Nanobody design against a SWIB/MDM2 domain

The surface this nanobody covers is made of helices that expose both hydrophobic and basic side chains, next to a loop rich in charged residues. It belongs to a SWIB/MDM2 domain-containing protein from Alphaproteobacteria. Every structure and every effect on binding described here is computed rather than measured.

Target sequence: MPDKAKSKPSEGKASGEVEGTKIAKPAKGNKPNALQQPLQPSAELGAVVGEEKLARGEAVSKVWAYIKANKLQNPKDGREILADDKLRKVFGKDKVTMFEMNKHLAQHLK

Starting nanobody: DVQLVESGGGLVQPGGSLRLSCAASESDISRDMVAWYRQGPGEQRELVAVITSKGKTDYADSVKGRFTISRDNAKNMVYLLMSNLRPEDTAVYYCNRIGEGPWGQGTQVTVSS

Structure prediction before any mutation:
Amino acid sequence: MPDKAKSKPSEGKASGEVEGTKIAKPAKGNKPNALQQPLQPSAELGAVVGEEKLARGEAVSKVWAYIKANKLQNPKDGREILADDKLRKVFGKDKVTMFEMNKHLAQHLK
Amino acid sequence: DVQLVESGGGLVQPGGSLRLSCAASESDISRDMVAWYRQGPGEQRELVAVITSKGKTDYADSVKGRFTISRDNAKNMVYLLMSNLRPEDTAVYYCNRIGEGPWGQGTQVTVSS
Repeated sequence: MPDKAKSKPSEGKASGEVEGTKIAKPAKGNKPNALQQPLQPSAELGAVVGEEKLARGEAVSKVWAYIKANKLQNPKDGREILADDKLRKVFGKDKVTMFEMNKHLAQHLK
Repeated sequence: DVQLVESGGGLVQPGGSLRLSCAASESDISRDMVAWYRQGPGEQRELVAVITSKGKTDYADSVKGRFTISRDNAKNMVYLLMSNLRPEDTAVYYCNRIGEGPWGQGTQVTVSS
């Protein structure tokens, strides 16, 4: 008799539909996806992604576009990002993993 | 144009295991870095695991030792083996090439007793 309907609403929200076998509960959030709310980049991050507010996912995408365009992944190990002058100001150091990068990006978006 | 499709999710009890699959139907991803991400309810999408084209891997601290990302380039597939699952692993899981969007539908993983 468990009330499983509540444990599922969280999902189905990927950008498509969830194939829901008994996912009877649509998300109850009334608000548009909060992850799309614009955030203000710091001056340092703004040098890479622009100064206008943008969603966190957009900022991450723009940083990756910058990394790829400037070939900033270590060619022997793509898990490592080798900061140029602009990204060094965001990361505070010369090399980061992708997981470290995401932490720094979050700190530079308010 | 890479189309990645996630599958293999489901409902499991804590301590259980699942293997997720990431398939590309029309494009060769064997030379790309591929990653698994997850998004829990009301949370930001977070990077979970990455695998390079040469098979080197890295993981979020929260899943190290429990999750294993792998690839089979002959089948053009990437996998995420999730072991010792915990309720906090409940999320929609997505795969994508690093830095790419748009996102697929994802596959729901629910860990609940």

Numbering runs sequentially along each chain and follows no antibody scheme. Target residues are labelled as such, and all others are the binder's. Each variant is built on the best design so far, and its changes are dropped unless noted as kept.

The first variant combines p.Asp58Thr and p.Gly99Leu. Asp58 in CDR2 rests against target Phe99, and Gly99 in CDR3 grazes target Trp64 and Lys68. Under these changes, predicted affinity goes down sharply. No reliable bound arrangement emerges, so there are no new contacts to show which change is responsible.

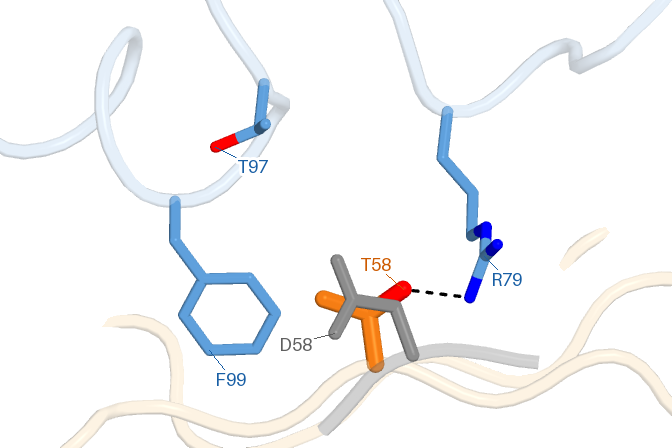
Close-up of p.Asp58Thr, with the old side chain gray, the new one orange, and target Arg79, Thr97 and Phe99 blue. Throughout, dashed lines are the polar contacts of just the one model drawn; the text follows the consensus of the predictions, so the two can differ.

Next come p.Val50Glu, p.Tyr59Ile and p.Glu100Thr. In CDR2, Val50 lies against target Arg79 and Tyr59 brushes target Phe99, while Glu100 in CDR3 forms a salt bridge with target Lys68. Think of this set as a large downgrade to predicted binding. The binder cannot be placed with confidence. Putting a carboxylate in a packed position and removing a salt bridge are both plausible costs.

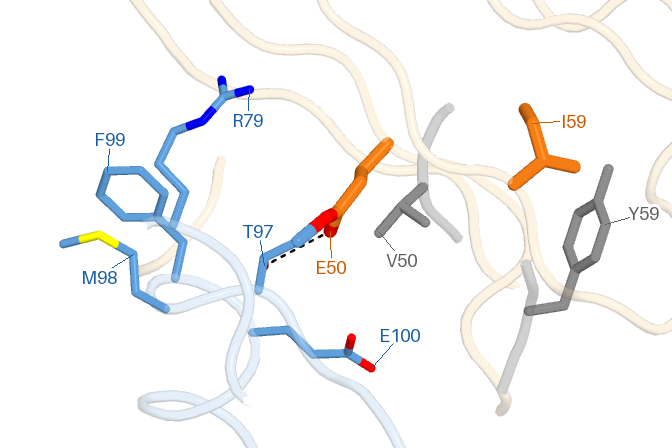
The changes p.Val50Glu and p.Tyr59Ile near target Arg79, Met98 and Phe99.

Another variant pairs p.Lys56Leu with p.Gly99Tyr. Lys56 in CDR2 lies along target Arg79, and Gly99 hardly reaches target Trp64 and Lys68. Relative to the best design so far, the pair is predicted to favor complex formation, and both changes are kept. Leu56 still meets target Arg79, and Tyr99 settles against target Val60 and Trp64. The binder shifts: Val50 takes over from Met33 in touching target Met98, and Asp61 gains a salt bridge with target Lys103. Leucine may suit the arginine's hydrocarbon stem without bringing a second positive charge, though the tyrosine's added packing could also contribute.

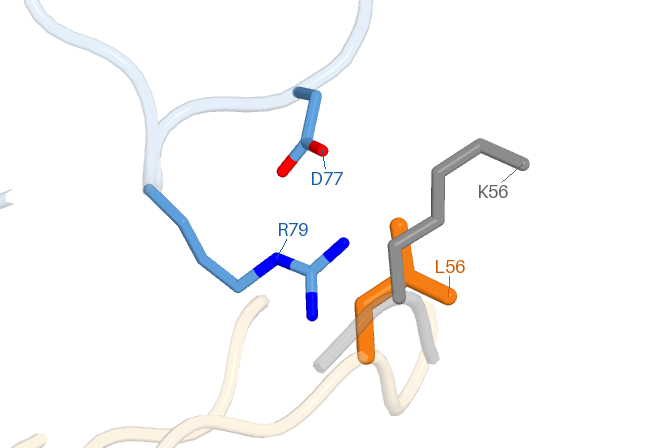
The change p.Lys56Leu beside target Asp77 and Arg79.

On that design come p.Thr52Leu, p.Tyr99Leu and p.Glu100Asp. Thr52 in CDR2 contacts target Arg79, Tyr99 covers target Val60 and Trp64, and Glu100 now only skims target Lys68. Note that this combination greatly weakens predicted affinity. The modelled complex is too uncertain for its contacts to explain the loss.

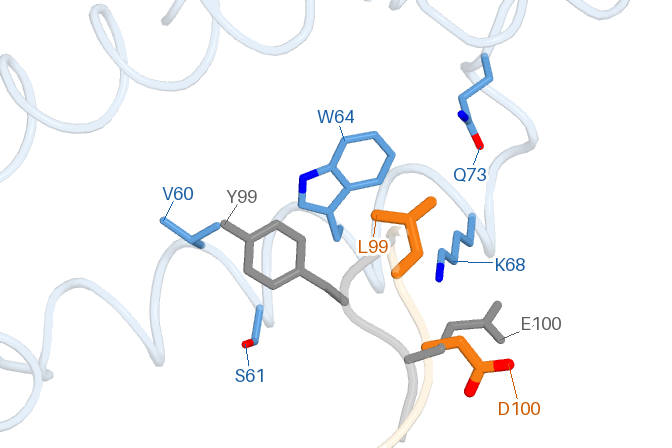
The changes p.Tyr99Leu and p.Glu100Asp, laid onto the earlier pose, with target Val60, Trp64 and Lys68.

The next pair is p.Leu56Trp and p.Ile98Pro. Leu56 touches target Arg79. Ile98 in CDR3 sits against target Trp64 and Met98, and its backbone hydrogen-bonds to target Lys68. Against the target, this variant is predicted to perform far worse than the best design so far. Trp56 spreads over target Lys76, Asp77 and Arg79, while Pro98 keeps the hydrophobic contacts but lacks the hydrogen bond. The binder moves, bringing Met33 and Tyr99 onto target Met98. Proline may constrain CDR3 unfavorably, or the bulky indole may displace CDR2.

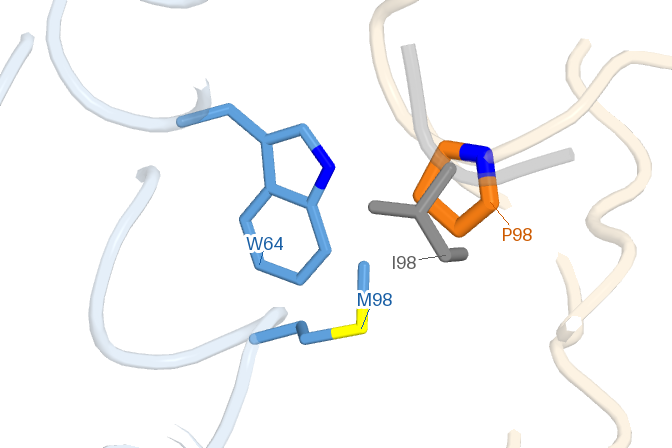
The change p.Ile98Pro against target Trp64 and Met98.

Then p.Met33Asp is tried with p.Ile98Val. Met33 in CDR1 leans on target Gly78 and Arg79, and Ile98 holds target Trp64, Met98 and Lys68 as before. These substitutions enhance predicted affinity and are carried forward. Asp33 hydrogen-bonds to target Gln73, and Val98 retains the hydrophobic contacts without the backbone hydrogen bond. Thr52 gains contact with target Gly78, Leu56 with target Asp77 and Tyr99 with target Lys68, while the Asp61 salt bridge disappears. A short acidic side chain may suit the polar loop better than methionine, although neither change is tested alone. The backbone hydrogen bond appears dispensable here, so its loss is unlikely to explain the proline variant by itself.

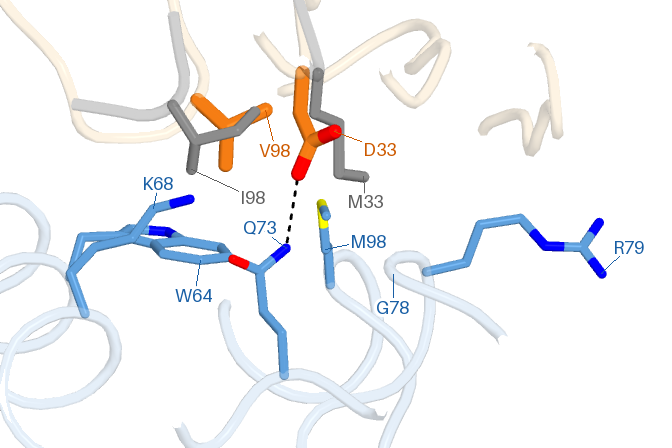
The changes p.Ile98Val and p.Met33Asp among target Trp64, Lys68, Gln73, Gly78, Arg79 and Met98.

The following variant carries p.Asp33Gly and p.Glu100Asp. Asp33 bonds to target Gln73, and Glu100 now rests on target Val60. Under these changes, computed affinity drops steeply. The binder repositions, with Gly33 making no lasting contact and Asp100 just brushing target Lys68. Losing the hydrogen bond is a likely cost, and the shorter acid in CDR3 may add to it.

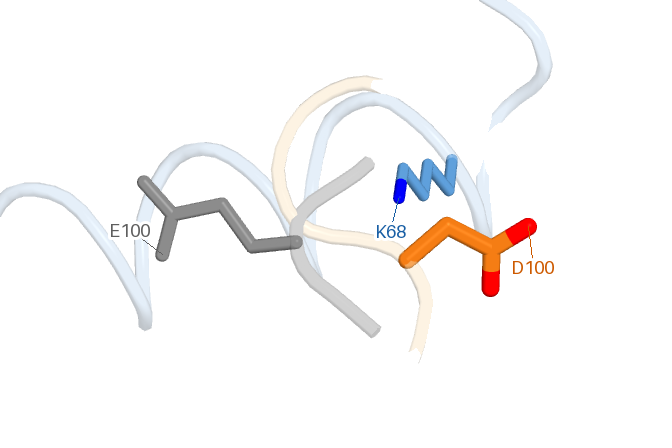
The change p.Glu100Asp near target Lys68, with the old binder laid onto the new pose.

Next, p.Asp33Met accompanies p.Tyr99Phe, replacing the partners of target Gln73 and Lys68, respectively. Think of the pair as a major downgrade to modelled binding. In an altered pose, Met33 lies against target Gly78, Arg79 and Met98, Phe99 meets target Val60 and Trp64, and Glu100 forms a salt bridge with target Lys68. These gains apparently do not make up for what is lost, which again suggests value in Asp33, though the missing tyrosine hydroxyl may matter too.

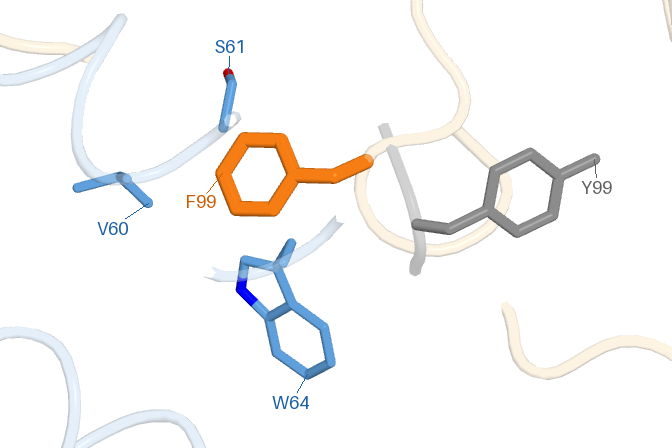
The change p.Tyr99Phe by target Val60, Ser61 and Trp64, with the old binder laid onto the new pose.

Within CDR2, p.Lys54Gly is combined with p.Leu56Pro. Lys54 makes only glancing contact with target Pro75, whereas Leu56 lies across target Asp77 and Arg79. Relative to the best design so far, these changes seem to disfavor complex formation in the prediction. Gly54 has no stable partner, Pro56 reaches only target Arg79, and the binder shifts so that framework Gln44 leaves target Leu35. Proline offers less reach than leucine, and both new residues could alter the loop's shape.

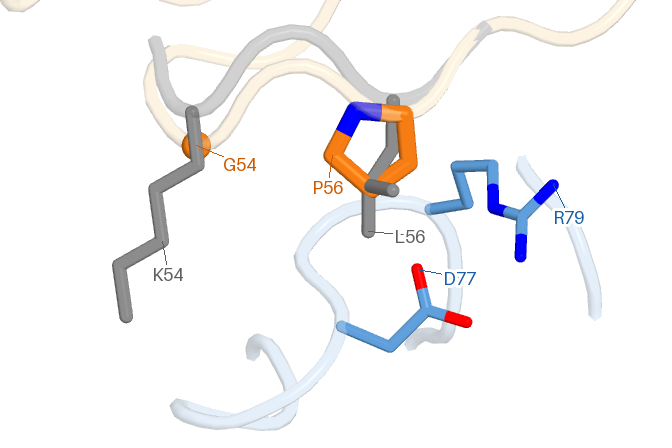
The changes p.Leu56Pro and p.Lys54Gly by target Asp77 and Arg79, with the old binder laid onto the new pose.

Another variant introduces p.Val50Tyr and p.Glu100His. Val50 touches target Met98, and Glu100 touches target Val60. Note that the pair is expected to weaken affinity severely. Tyr50 hydrogen-bonds to the backbone of target Arg79 and presses on target Arg79, Met98 and Phe99, while His100 scarcely meets target Lys68. The pose changes, so the large ring may win its contacts at the expense of the overall fit. Removing an acid near the target lysine could also hurt.

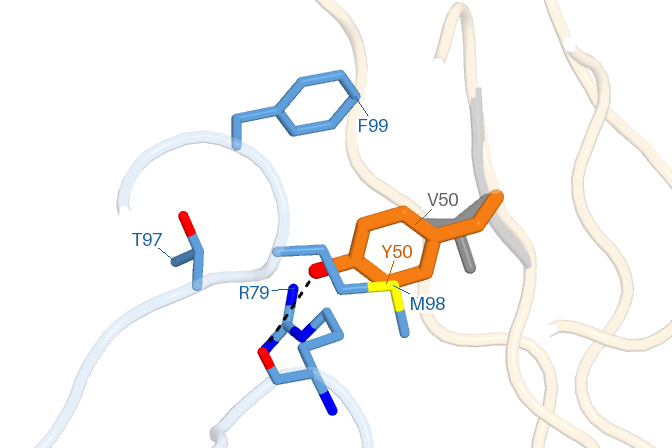
The change p.Val50Tyr among target Arg79, Met98 and Phe99, with the old binder laid onto the new pose.

Tryptophan enters at both sites in p.Leu56Trp with p.Glu100Trp. Leu56 contacts target Asp77 and Arg79, and Glu100 contacts target Val60. This variant's computed performance against the target is far below that of the best design so far. The binder moves, with Trp56 on target Lys76, Asp77 and Arg79 and Trp100 on target Gly57 and Val60. The broader contacts do not explain the result, but both variants containing Trp56 shift and lose, hinting that it is too bulky.

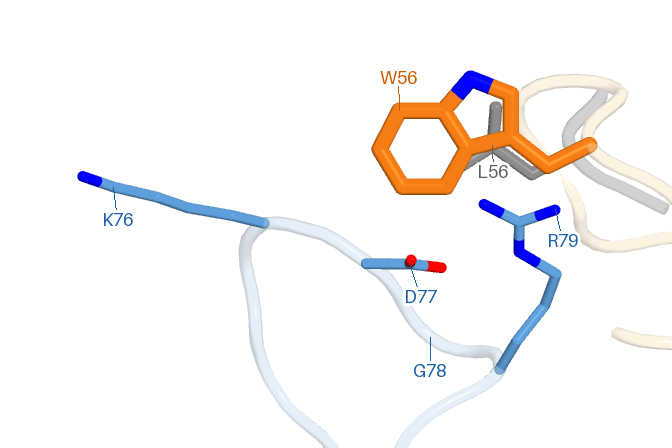
The change p.Leu56Trp alongside target Lys76, Asp77, Gly78 and Arg79.

The next set is p.Lys54Asn, p.Tyr99Phe and p.Glu100Asp. Lys54 grazes target Pro75, Tyr99 lies on target Lys68, and Glu100 meets target Val60. These substitutions greatly reduce predicted affinity. Asn54 holds no steady contact, Phe99 turns to target Trp64, and Asp100 only skims target Lys68. The pose shifts, and Gln44 gains a hydrogen bond to target Arg56. A looser hold by CDR3 on the target lysine may contribute to the loss.

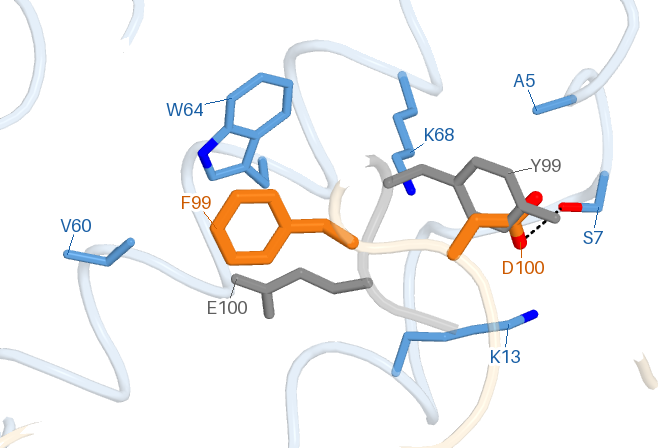
The changes p.Tyr99Phe and p.Glu100Asp near target Val60, Trp64 and Lys68, with the old binder laid onto the new pose.

A related variant joins p.Tyr99Asn to p.Glu100Asp, again replacing residues that touch target Lys68 and Val60. Under these changes, predicted affinity holds roughly steady, and the best design so far stays in place. Asn99 contacts target Val60 and Trp64 and makes a backbone hydrogen bond to target Ser61, while Asp100 forms a salt bridge with target Lys68. Position 99 therefore seems not to need a ring, and whether the shorter acid finds its partner may depend on its neighbor.

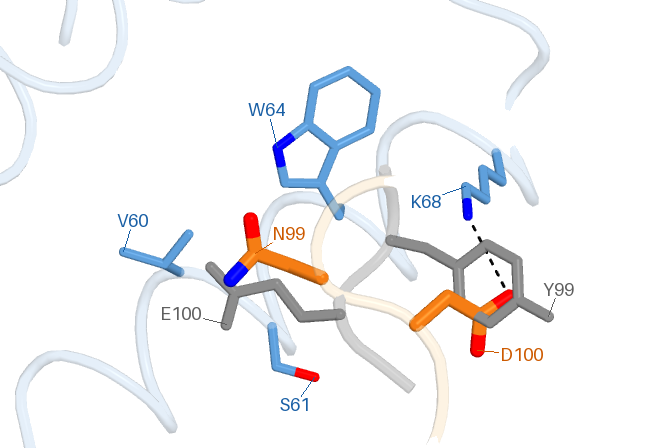
The changes p.Tyr99Asn and p.Glu100Asp by target Val60, Ser61, Trp64 and Lys68, with the old binder laid onto the new pose.

Back in CDR2, p.Leu56Lys comes with p.Thr57Ala. Leu56 spans target Asp77 and Arg79, and the backbone of Thr57 hydrogen-bonds to that same arginine. Think of this pair as a steep downgrade to expected binding. Ala57 preserves the backbone bond, but Lys56 places its positive charge close to target Arg79. Asp58 also comes against the arginine, Tyr99 trades target Lys68 for target Val60, and Glu100 meets target Lys68. Charge repulsion is a likely cause, consistent with the earlier gain when Lys56 is replaced, although a cost from alanine cannot be excluded.

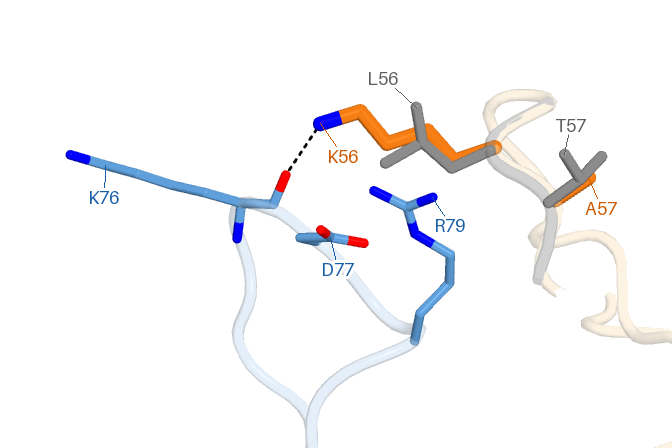
The changes p.Leu56Lys and p.Thr57Ala beside target Lys76, Asp77 and Arg79.

Then p.Leu56His is paired with p.Val98Leu. Leu56 rests on target Asp77 and Arg79, and Val98 on target Trp64 and Met98. Relative to the best design so far, the pair is predicted to strongly disfavor complex formation. His56 keeps only target Arg79, while Leu98 has the same partners as valine. As the binder shifts, Gln44 hydrogen-bonds to target Arg56 and Asp58 meets target Arg79. Histidine may cover the loop less well, or position 98 may prefer the beta-branched shape of valine and isoleucine.

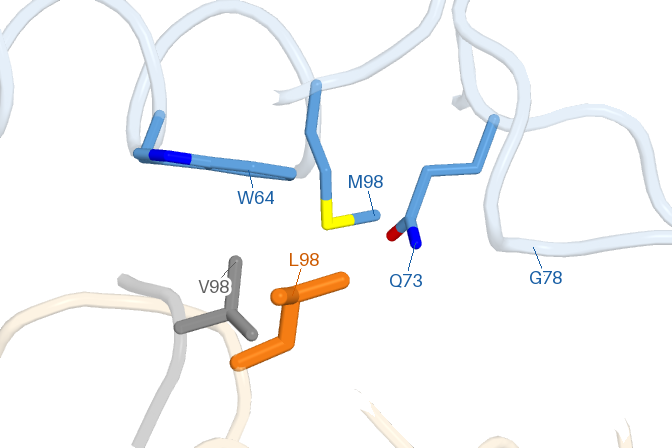
The change p.Val98Leu among target Trp64, Gln73, Gly78 and Met98.

Another variant carries p.Arg31Asp, p.Asp33Asn and p.Tyr99Gly. Arg31 in CDR1 has no regular target partner, Asp33 bonds to target Gln73, and Tyr99 leans on target Lys68. Note that this set weakens computed affinity. Asp31 remains unengaged, Asn33 merely brushes target Gln73 and Gly78, and Gly99 grazes target Trp64 and Lys68. Asparagine is about the size of aspartate yet loses the hydrogen bond, suggesting that the carboxylate matters, though the other changes confound the comparison.

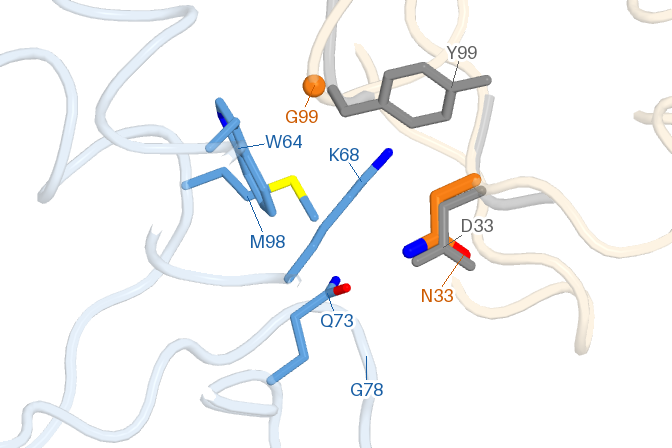
The changes p.Tyr99Gly and p.Asp33Asn with target Trp64, Lys68, Gln73 and Gly78.

The next combination is p.Asp28Thr, p.Tyr99Gly and p.Gly101Thr. Neither Asp28 in CDR1 nor Gly101 in CDR3 touches the target consistently, and Tyr99 lies on target Lys68. Against the target, this variant is predicted to perform better than the best design so far, and all its changes are kept. Thr28 makes no steady contact, Gly99 skims target Trp64 and Lys68, and Thr101 just reaches target Ser61. In the shifted pose, target Lys68 gains a hydrogen bond from the backbone of Val98 and a salt bridge with Glu100. Removing the ring may leave room for this arrangement, but Gly99 does not produce it in the preceding variant, so keeping Asp33 or adding the threonines probably matters as well.

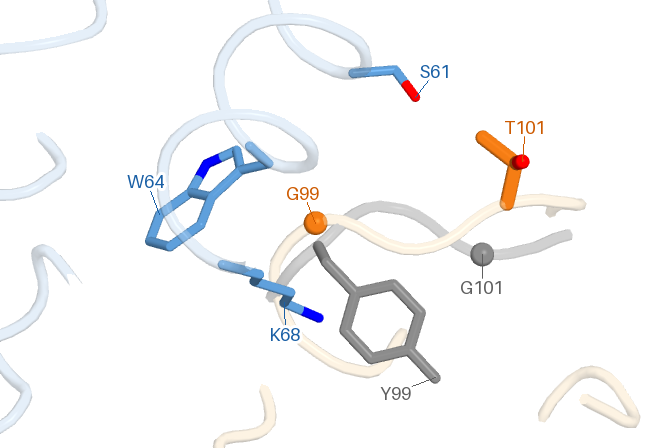
The changes p.Tyr99Gly and p.Gly101Thr near target Ser61, Trp64 and Lys68, with the old binder laid onto the new pose.

On this background come p.Thr52Asn, p.Thr57Val and p.Gly99Trp. Thr52 contacts target Gly78 and Arg79, the Thr57 backbone bonds to target Arg79, and Gly99 lightly touches target Trp64 and Lys68. These substitutions sharply reduce predicted affinity. Asn52 hydrogen-bonds to target Asp77 and still meets target Arg79, and Val57 keeps the backbone bond. Trp99 lies against target Trp64, Ile67 and Gln73, with a backbone bond to target Lys68. The binder moves, adding contact between Val50 and target Arg79 and a salt bridge from Asp61 to target Lys103. However, Gln44 leaves target Arg56, Leu56 leaves target Asp77, and Val98 loses its backbone bond. The new local contacts may pull the binder away from a better overall fit.

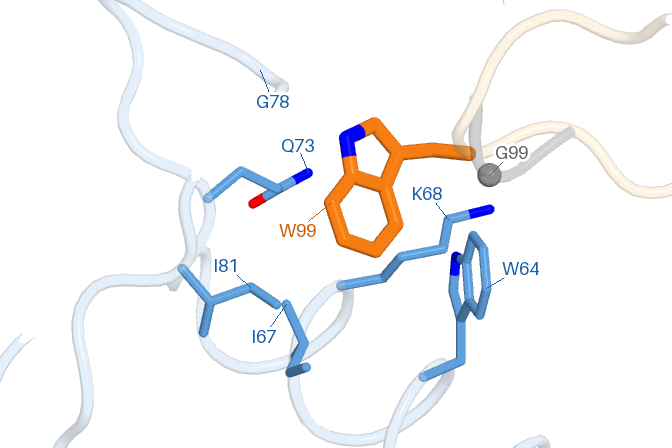
The change p.Gly99Trp among target Trp64, Ile67, Lys68 and Gln73, with the old binder laid onto the new pose.

The best design overall carries p.Asp28Thr, p.Met33Asp, p.Lys56Leu, p.Ile98Val and p.Gly101Thr, with position 99 back at its original glycine. It is predicted to bind far better than the starting nanobody, and its interface is modelled with confidence.

Final nanobody: DVQLVESGGGLVQPGGSLRLSCAASESTISRDDVAWYRQGPGEQRELVAVITSKGLTDYADSVKGRFTISRDNAKNMVYLLMSNLRPEDTAVYYCNRVGETPWGQGTQVTVSS

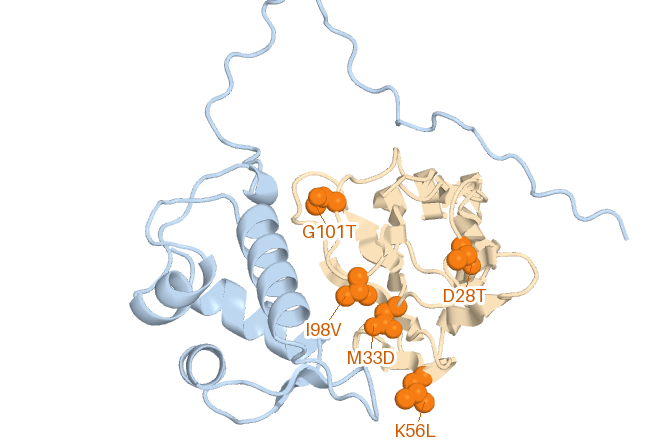
The whole final complex, with the target pale blue, the binder pale orange, and side chains that differ from the start as orange spheres.

The predictions favor a binder that meets the target's charged loop with compact side chains. That means aspartate at 33 for target Gln73, threonine at 52 against target Gly78 and Arg79, and a nonpolar leucine at 56 across target Asp77 and Arg79, with the backbone at 57 bonding to the arginine. On the helices, they favor modest hydrophobic residues: Val98 on target Trp64 and Met98, and Val50 on target Met98. Target Lys68 is met by the backbone at 98 and an acid at 100. Leu47, Asp58 and Ala60 cover target Phe99, and Gln44 meets target Leu35 and Arg56, though these contacts are largely untested.

The predictions disfavor variants that give up Asp33, put a positive charge at 56, introduce proline at 56 or 98, or place large aromatic rings at 50, 56 or 100. Position 99 depends on context, with glycine, tyrosine and asparagine each acceptable in some setting. Because every variant combines changes, these preferences are inferences, but extra contacts at one residue repeatedly accompany weaker predicted binding, so a change is best judged by the fit of the whole interface.